Part of the surface to be covered here is oily and wants to be buried, while arginines, a lysine and an aspartate sit close by and lose out if they are covered without a partner. An exposed strand edge also offers backbone hydrogen bonds. How can one small protein satisfy all three? The target is a CopY family transcriptional regulator from a SAR86 cluster bacterium, possibly one domain of it, and the binder is a nanobody. Every structure and every binding effect described here is a computational prediction; none comes from an experiment.

Target: MPLSSQLSRRERQIMDIVYELGEASAKDMEAHLPNPPGYSAIRATMNKLETKGFLAHRERDLKYVYYPLIDHQVARESALQRLLKTFFEGSASQAMSTLLDLSKDSVTEKELDELNKLLENAKKEKLKK
Starting nanobody: QVQLQESGGGLVQAGGSLRLSCAASGSDFPDLSMGWYRQAPGKQRELVAHSTSKGKIFYADSVKGRFTISRDNAKNTVYLQMNSLKPEDTAVYYCNAIELLFIDTTEKYWGQGTQVTVSS

Co-folded model of the target and the binder:
Amino acid sequence: MPLSSQLSRRERQIMDIVYELGEASAKDMEAHLPNPPGYSAIRATMNKLETKGFLAHRERDLKYVYYPLIDHQVARESALQRLLKTFFEGSASQAMSTLLDLSKDSVTEKELDELNKLLENAKKEKLKK
Amino acid sequence: QVQLQESGGGLVQAGGSLRLSCAASGSDFPDLSMGWYRQAPGKQRELVAHSTSKGKIFYADSVKGRFTISRDNAKNTVYLQMNSLKPEDTAVYYCNAIELLFIDTTEKYWGQGTQVTVSS
Repeated sequence: MPLSSQLSRRERQIMDIVYELGEASAKDMEAHLPNPPGYSAIRATMNKLETKGFLAHRERDLKYVYYPLIDHQVARESALQRLLKTFFEGSASQAMSTLLDLSKDSVTEKELDELNKLLENAKKEKLKK
Repeated sequence: QVQLQESGGGLVQAGGSLRLSCAASGSDFPDLSMGWYRQAPGKQRELVAHSTSKGKIFYADSVKGRFTISRDNAKNTVYLQMNSLKPEDTAVYYCNAIELLFIDTTEKYWGQGTQVTVSS
């Protein structure tokens, strides 16, 4: 049986920063974490993330540089699929309606025009079938 | 339930080439993040090369420029082309796959390993 491995809260913070930077050393992580727990603890946590299959490392200039083994867009898509399934019964239209309501005061006319273009393109792709 | 089967190992003289294959079954192959690790006697297993599901590729510095990882989604297979082999490359090579089950949950899978021996 394969072992499932889940991120802790601190591990998720570290992964967020690795995705933001593209790749990171423990020193990079120490510089970017809020309230960093210190170098040794950061290294231990990044090694644990490697054991869990979220990171790998290579050696560069006598230090380990860690990079993600799961593409950020894959992680993002997985999160959206879970959100749709859990809270919106798999309905993209219900989720989009909620997002527009939540962003009502911040969404610009330009962004709405861009969304209309995306919807028009999606309808075109459906009609080709 | 991903199952991995390596092949292509063997004995080769220094300077030679080998191509390792890893066939995957039991999941959508294009969704797997896949790589090759190796373990020499008395040493820890180390990453050799990795290809994410979206095609981002990483190599260990010791093999960069000599080894190439590639994928064939039609055959559900990942390859490691190993050129300019050195005795230091002698190891058991393991295929690894990582499946994202949820945004913060992974499963790791390993093959049985294939022996590569590089003679001087």

Residues are counted sequentially along each chain shown, not by an antibody numbering scheme. "The template" is always the best design so far, and each variant is compared with it.

Q: Lys108, in the nanobody's CDR3, uses its side chain to hydrogen-bond the backbone of target Thr51, and it packs against target Gly53. What does the edit Lys108Gln do?

A: The variant is predicted to bind more tightly, and it becomes the template. Gln108 still reaches the backbone of Thr51, adds the backbone of Lys52, and pairs backbone to backbone with target Leu3. A likely reason is that a neutral amide keeps the hydrogen bonding without placing a positive charge beside the target's Lys52.

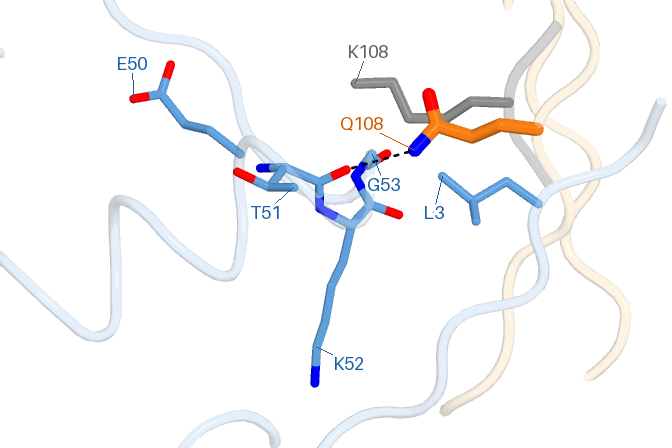
Close-up of Lys108Gln with target residues Leu3, Glu50, Thr51, Lys52 and Gly53; the old side chain is gray, the new one orange and the target blue. The close-ups each come from a single predicted structure, whose polar contacts are dashed; a bond that most other predictions lack is treated as absent in the text.

Q: Two CDR3 neighbors change together: Thr106Leu and Glu107Asp. Thr106 pairs backbone to backbone with target Ser5, hydrogen-bonds the backbone of Lys52 and packs on Phe54. Glu107 lies against target Pro2 and Ser4. Does the pair help?

A: It outperforms the template in silico and replaces it. Leu106 keeps the Ser5 pairing and now covers Gly53, Phe54 and Ile70, while Asp107 stays on Pro2 and hydrogen-bonds Ser4. Some packing by nanobody residues 52, 98 and 102 disappears. Leucine's larger nonpolar surface probably suits this oily patch, though the pair does not show which edit matters more.

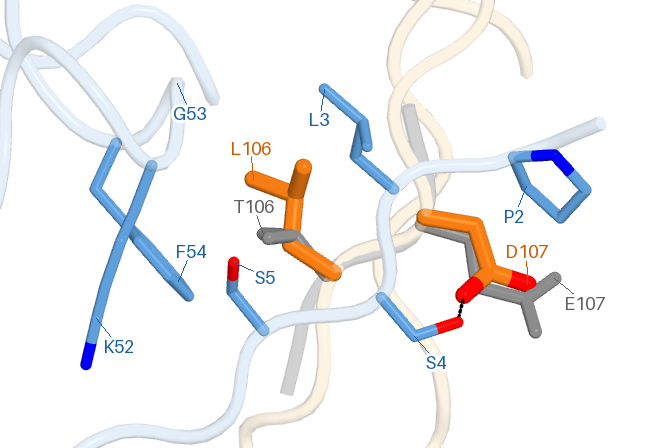
Close-up of Thr106Leu and Glu107Asp with target residues Pro2, Leu3, Ser4, Ser5, Lys52, Gly53 and Phe54.

Q: Leu100Met and Leu106Ser come next, both in CDR3. Leu100 packs on target Ile70 and Val74; Leu106 has the contacts just described. How does this variant compare?

A: It scores below the template, which stays. Met100 actually gains ground, reaching Ala75 and Ser78 as well. Ser106 keeps its backbone pairing with Ser5 and its touch on Phe54, but loses Gly53 and Ile70. The small, polar serine is the likelier weak point, although the two edits are not separated.

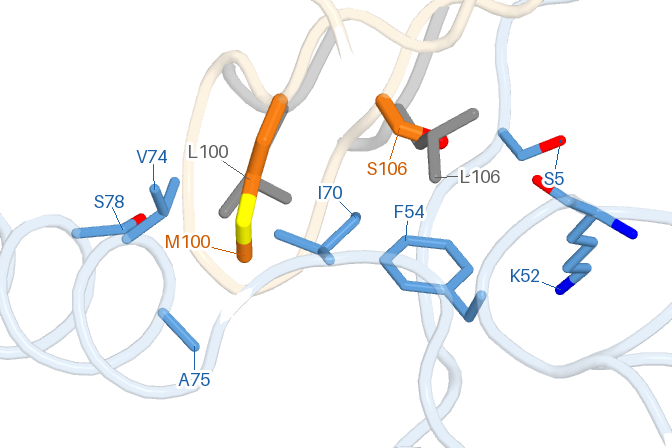
Close-up of Leu106Ser and Leu100Met with target residues Ser5, Lys52, Phe54, Ile70, Val74, Ala75 and Ser78.

Q: Phe58, in CDR2, stacks its bulk against target Tyr67. What follows from Phe58Lys?

A: The calculation strongly disfavors it, and the template is unchanged. The model gives no reliable placement for Lys58, so there are no new contacts to read. Presumably a charged, flexible chain is a poor substitute for an aromatic ring next to Tyr67.

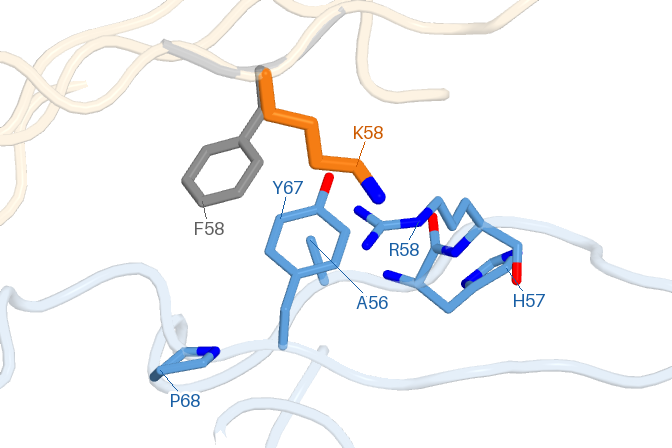
Close-up of Phe58Lys, laid onto the earlier design's pose, with target residues Ala56, His57, Arg58, Tyr67 and Pro68.

Q: The same position takes a larger ring in Phe58Trp, paired with Asp104Gly in CDR3. Asp104 pairs backbone to backbone with target Leu7, packs on Leu7 and Arg12, and forms salt bridges with Arg12 and Arg82. Is the exchange worthwhile?

A: This variant is predicted to weaken binding, so the template stays. Trp58 touches both Arg58 and Tyr67 of the target. Gly104 retains only the backbone pairing with Leu7. The loss of a negative charge facing two arginines is a plausible cause, but the pair leaves tryptophan's own effect unknown.

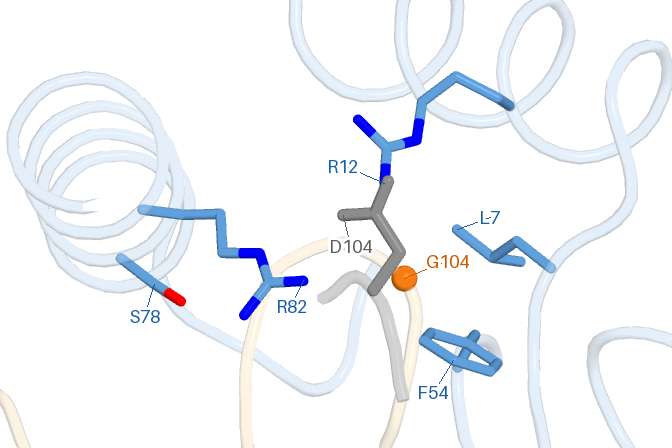
Close-up of Asp104Gly with target residues Leu7, Arg12, Phe54, Ser78 and Arg82.

Q: Now three edits arrive at once: Thr52Asn and Lys54Ala in CDR2, and Asp104Trp in CDR3. Thr52 hydrogen-bonds and packs on target Asp71. Lys54 hydrogen-bonds Asp71 through its backbone and packs on Asp71 and Val74. Asp104 still holds its two arginines. What is the result?

A: It underperforms in silico by a wide margin, and the template holds. Asn52 makes only faint contact with Leu69 and Asp71, Ala54 keeps just some packing on Asp71, and Trp104 spreads over Leu7, Arg12, Met15 and Tyr19 without any salt bridge. Lost polar and charged partners probably outweigh the added aromatic surface, but no single edit can be blamed.

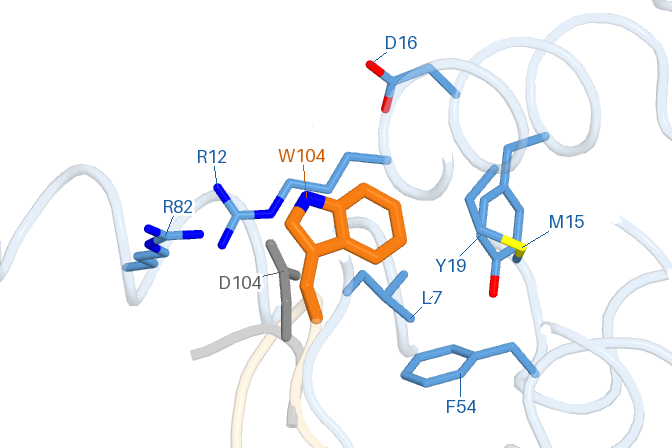
Close-up of Asp104Trp with target residues Leu7, Arg12, Met15, Asp16, Tyr19, Phe54 and Arg82.

Q: Phe102, in CDR3, makes only slight contact with target Ser78, Arg82 and Lys85. What does Phe102Asp bring?

A: The edit is favored by the calculation and is carried forward. Asp102 forms a salt bridge with Arg82. Nearby, Ile103 gains packing on Ala75 while Leu100 loses Val74. A negative charge seems better suited than an oily ring to this positively charged edge.

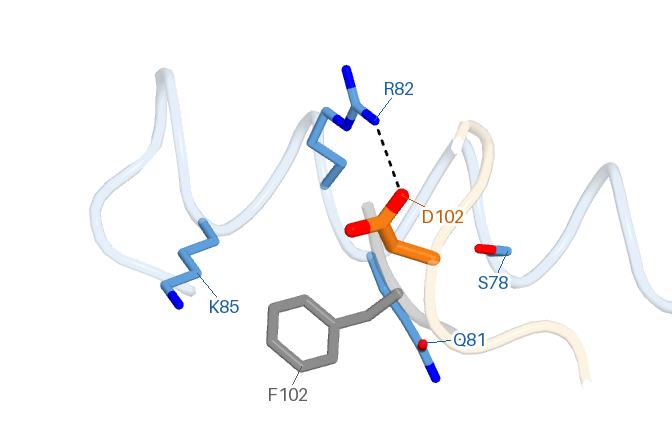
Close-up of Phe102Asp with target residues Ser78, Gln81, Arg82 and Lys85.

Q: Pro30Ser in CDR1, Phe58His in CDR2 and Ile103Pro in CDR3 are made together. Pro30 has no lasting contact with the target, and Phe58 packs on Tyr67. Ile103 hydrogen-bonds Arg12 and Ser78 through its backbone and packs on Arg12, Ala75, Ser78, Ala79 and Arg82. Better or worse?

A: The variant scores above the template and takes its place. Ser30 still touches nothing consistently, and His58, also aromatic, stays on Tyr67. Pro103 keeps the backbone bond to Arg12 and the packing on Ser78, Ala79 and Arg82, but gives up the rest. With fewer contacts listed, the gain is not explained by them, and it cannot be assigned to one edit.

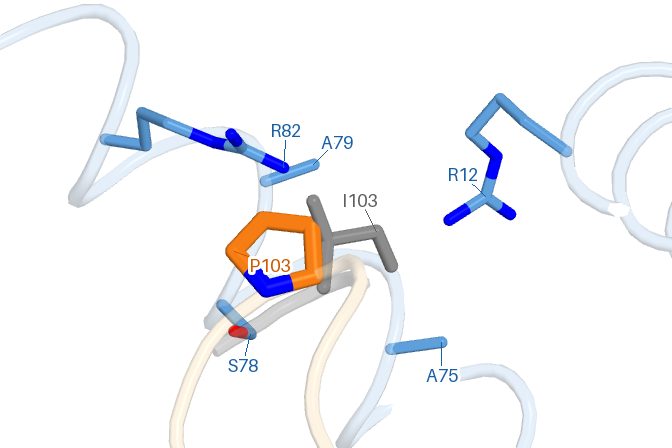
Close-up of Ile103Pro with target residues Arg12, Ala75, Ser78, Ala79 and Arg82.

Q: Ser53, in CDR2, hydrogen-bonds target Asp71. Does the longer side chain of Ser53Gln change matters?

A: Hardly: predicted binding is about the same, and the template is kept. Gln53 bonds to the backbone of Asp71 and packs on Val74. Lys54 gains Gln73 but loses its backbone bond to Asp71, and Leu106 loses Gly53. The gains and losses may simply offset each other.

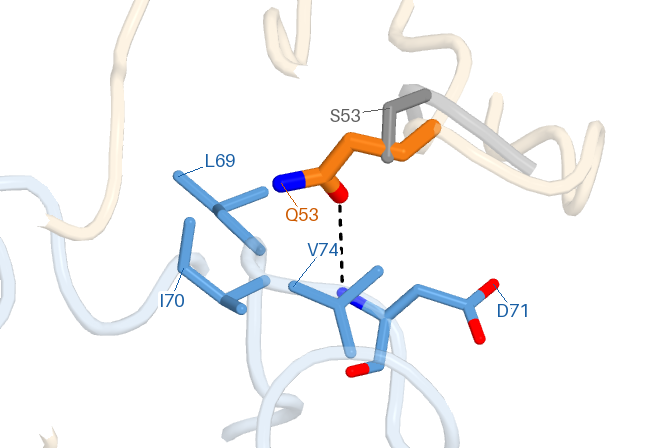
Close-up of Ser53Gln with target residues Leu69, Ile70, Asp71 and Val74.

Q: Ser53Gly is combined with Pro103Asp. Ser53 bonds to Asp71; Pro103 has the Arg12 backbone bond and packs on Ser78, Ala79 and Arg82. How does the pair fare?

A: It is predicted to bind far more weakly, so the template remains. Neither new residue is placed reliably, and the contacts cannot say which one does the damage. Glycine has no side chain to bond Asp71, and aspartate puts a charge where a nonpolar residue packed; either could contribute.

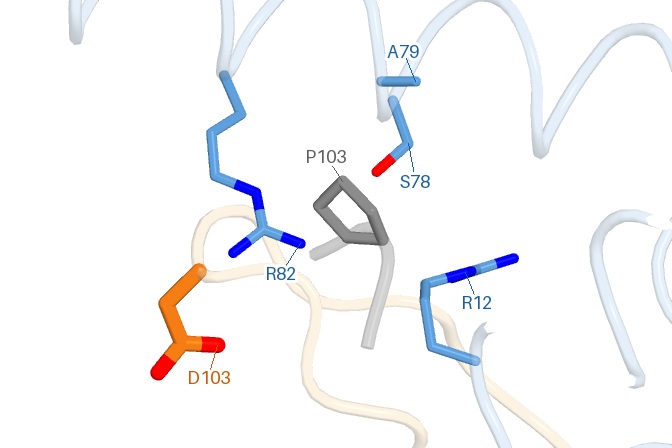
Close-up of Pro103Asp, laid onto the earlier design's pose, with target residues Arg12, Ser78, Ala79 and Arg82.

Q: In the current template, Asp102 makes only light contact with target Ser78 and Arg82. What happens with Asp102Val?

A: Predicted binding weakens, and the edit is dropped. Val102 grazes Ser78 alone, and neighboring Thr105 stops packing on target Gln6. Giving up a negative charge near Arg82 is the probable cost.

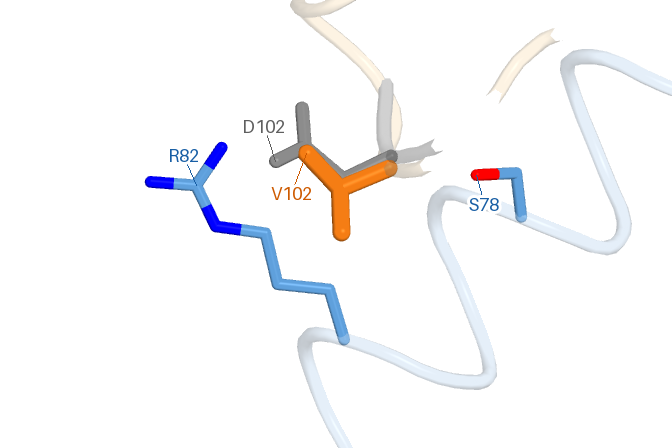
Close-up of Asp102Val with target residues Ser78 and Arg82.

Q: Leu100Arg and Asp104Tyr are both CDR3 edits. Leu100 packs on Ile70 and Val74; Asp104 pairs with the backbone of Leu7, packs on it, and forms salt bridges with Arg12 and Arg82. Can the new side chains compensate?

A: Not according to the calculation, which places this variant far below the template; nothing is carried forward. Arg100 hydrogen-bonds Tyr19 and packs on Ile70 and Ala75. Tyr104 keeps the Leu7 pairing and packs on Leu7 and Arg12, but has no salt bridge. Pro103 loses its bond to Arg12, and Leu106 loses Gly53 and Ile70. Together the edits remove a negative charge and add a positive one near target arginines, a likely but unseparated cause.

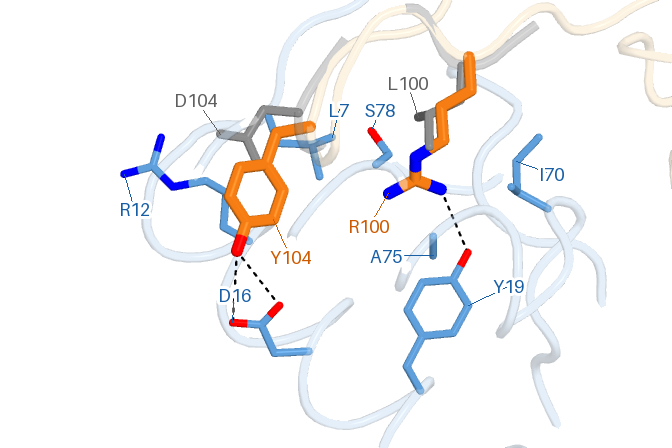
Close-up of Asp104Tyr and Leu100Arg with target residues Leu7, Arg12, Asp16, Tyr19, Ile70, Ala75 and Ser78.

Q: Lys54Ala is now tried alone. Lys54 bonds to Asp71 through its backbone and packs on Asp71 and Val74. How much does its side chain matter?

A: A great deal, by prediction: the variant is strongly disfavored, and the template stays. Ala54 has no dependable placement. Alanine is short and uncharged, so it probably cannot replace lysine's reach or its positive charge beside Asp71.

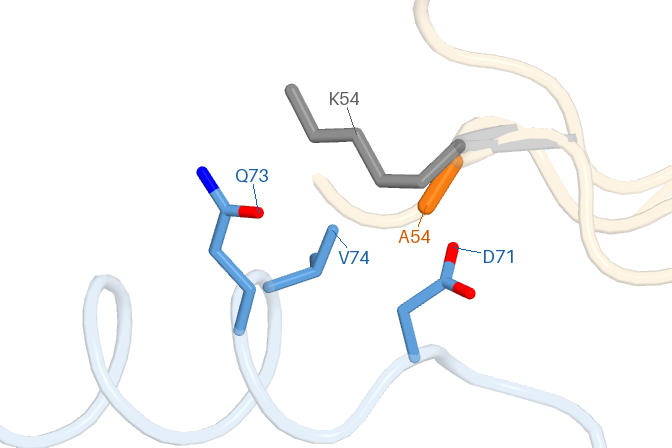
Close-up of Lys54Ala, laid onto the earlier design's pose, with target residues Asp71, Gln73 and Val74.

Q: What if the charge and length are kept, as in Lys54Arg?

A: The variant scores level with the template, which is retained. Arg54 preserves the backbone bond to Asp71 and the packing on Asp71 and Val74, and adds a salt bridge with target Glu77. Meanwhile His50 loses its hydrogen bond to the backbone of Leu69. Similar size and the same charge probably explain the similar result.

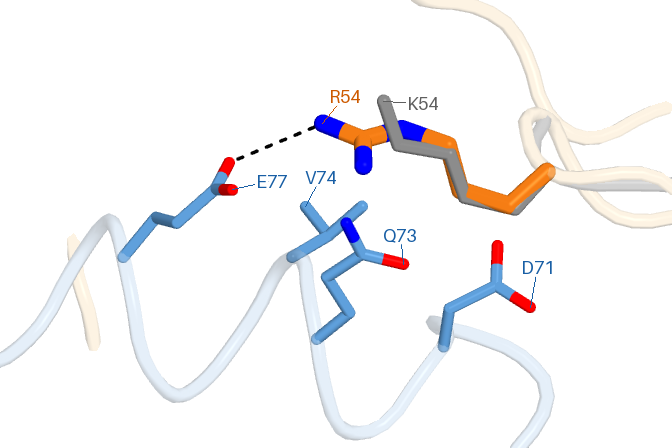
Close-up of Lys54Arg with target residues Asp71, Gln73, Val74 and Glu77.

Q: Pro103Asp returns, this time with Thr105Phe. Pro103 has the contacts given earlier, and Thr105 hydrogen-bonds and packs on target Gln6. Does the new partner alter the picture?

A: No; this pair also falls far short of the template in silico and is set aside. Neither residue is confidently placed. Phenylalanine cannot hydrogen-bond Gln6 through its side chain, which may hurt, but the contribution of each edit stays unresolved.

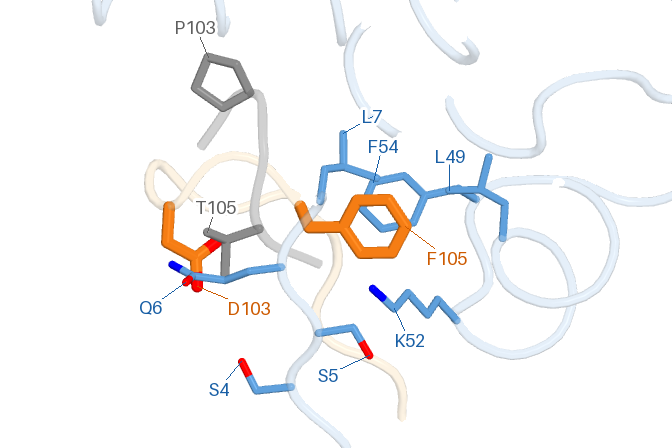
Close-up of Pro103Asp and Thr105Phe, laid onto the earlier design's pose, with target residues Ser4, Ser5, Gln6, Leu7, Leu49, Lys52 and Phe54.

Q: His58Arg in CDR2 is joined by Ile98Leu in CDR3. His58 packs on Tyr67, and Ile98 packs on Leu69 and Ile70. What does the model predict?

A: Much weaker binding, so the template is unchanged. Neither new side chain has a trustworthy position. Replacing the aromatic ring with a positive chain is the more drastic change, since leucine resembles isoleucine in size and polarity, but this variant does not test them apart.

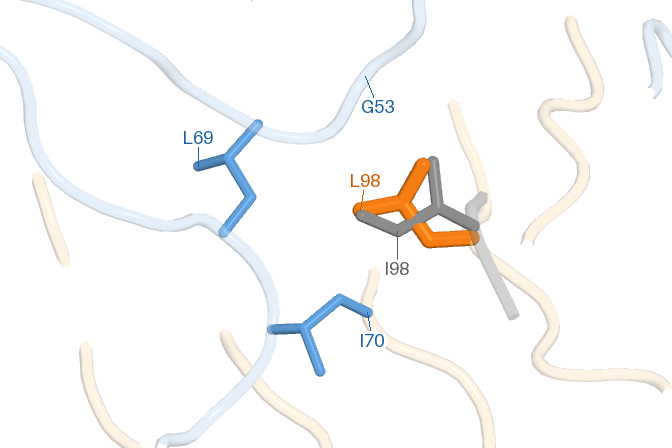
Close-up of Ile98Leu, laid onto the earlier design's pose, with target residues Gly53, Leu69 and Ile70.

Q: Which design stands at the end?

A: The template from the Pro30Ser, Phe58His and Ile103Pro variant, which also carries Lys108Gln, Thr106Leu, Glu107Asp and Phe102Asp. It is predicted to bind far more tightly than the starting nanobody.

Final design: QVQLQESGGGLVQAGGSLRLSCAASGSDFSDLSMGWYRQAPGKQRELVAHSTSKGKIHYADSVKGRFTISRDNAKNTVYLQMNSLKPEDTAVYYCNAIELLDPDTLDQYWGQGTQVTVSS

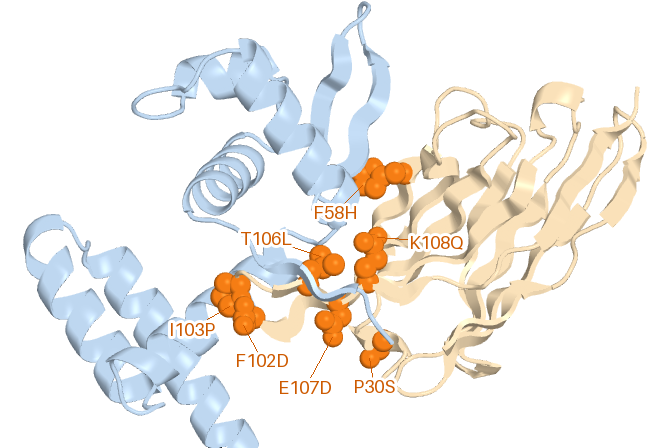
The whole final complex, with the target pale blue, the binder pale orange, and the side chains that differ from the start shown as orange spheres.

Q: What does this target want from a binder?

A: The predictions favor matching each patch with its own chemistry. Beside Asp71, position 54 needs a long, positive side chain: lysine and arginine score alike, and alanine alone is costly. Position 53 accepts serine or glutamine. Against Tyr67, position 58 favors an aromatic residue; lysine fares badly alone and arginine in a pair, while tryptophan is unresolved.

Facing Arg82, aspartate at 102 is preferred to phenylalanine or valine. Aspartate at 104 answers Arg12 and Arg82, and every variant replacing it scores lower, though always alongside other edits. Over Phe54 and Ile70, leucine at 106 looks better than threonine or serine, again from paired edits. Leucine at 100 covers Ile70 and Val74, with its replacements likewise untested alone. Glutamine at 108 suits the backbone near Thr51 and Lys52 better than lysine.

Avoid aspartate at 103, which appears in two strongly disfavored pairs, and be wary of removing the polar side chains that meet Asp71 and Gln6. Ser33 and His50, which contact Leu69, are never varied, so their importance remains open.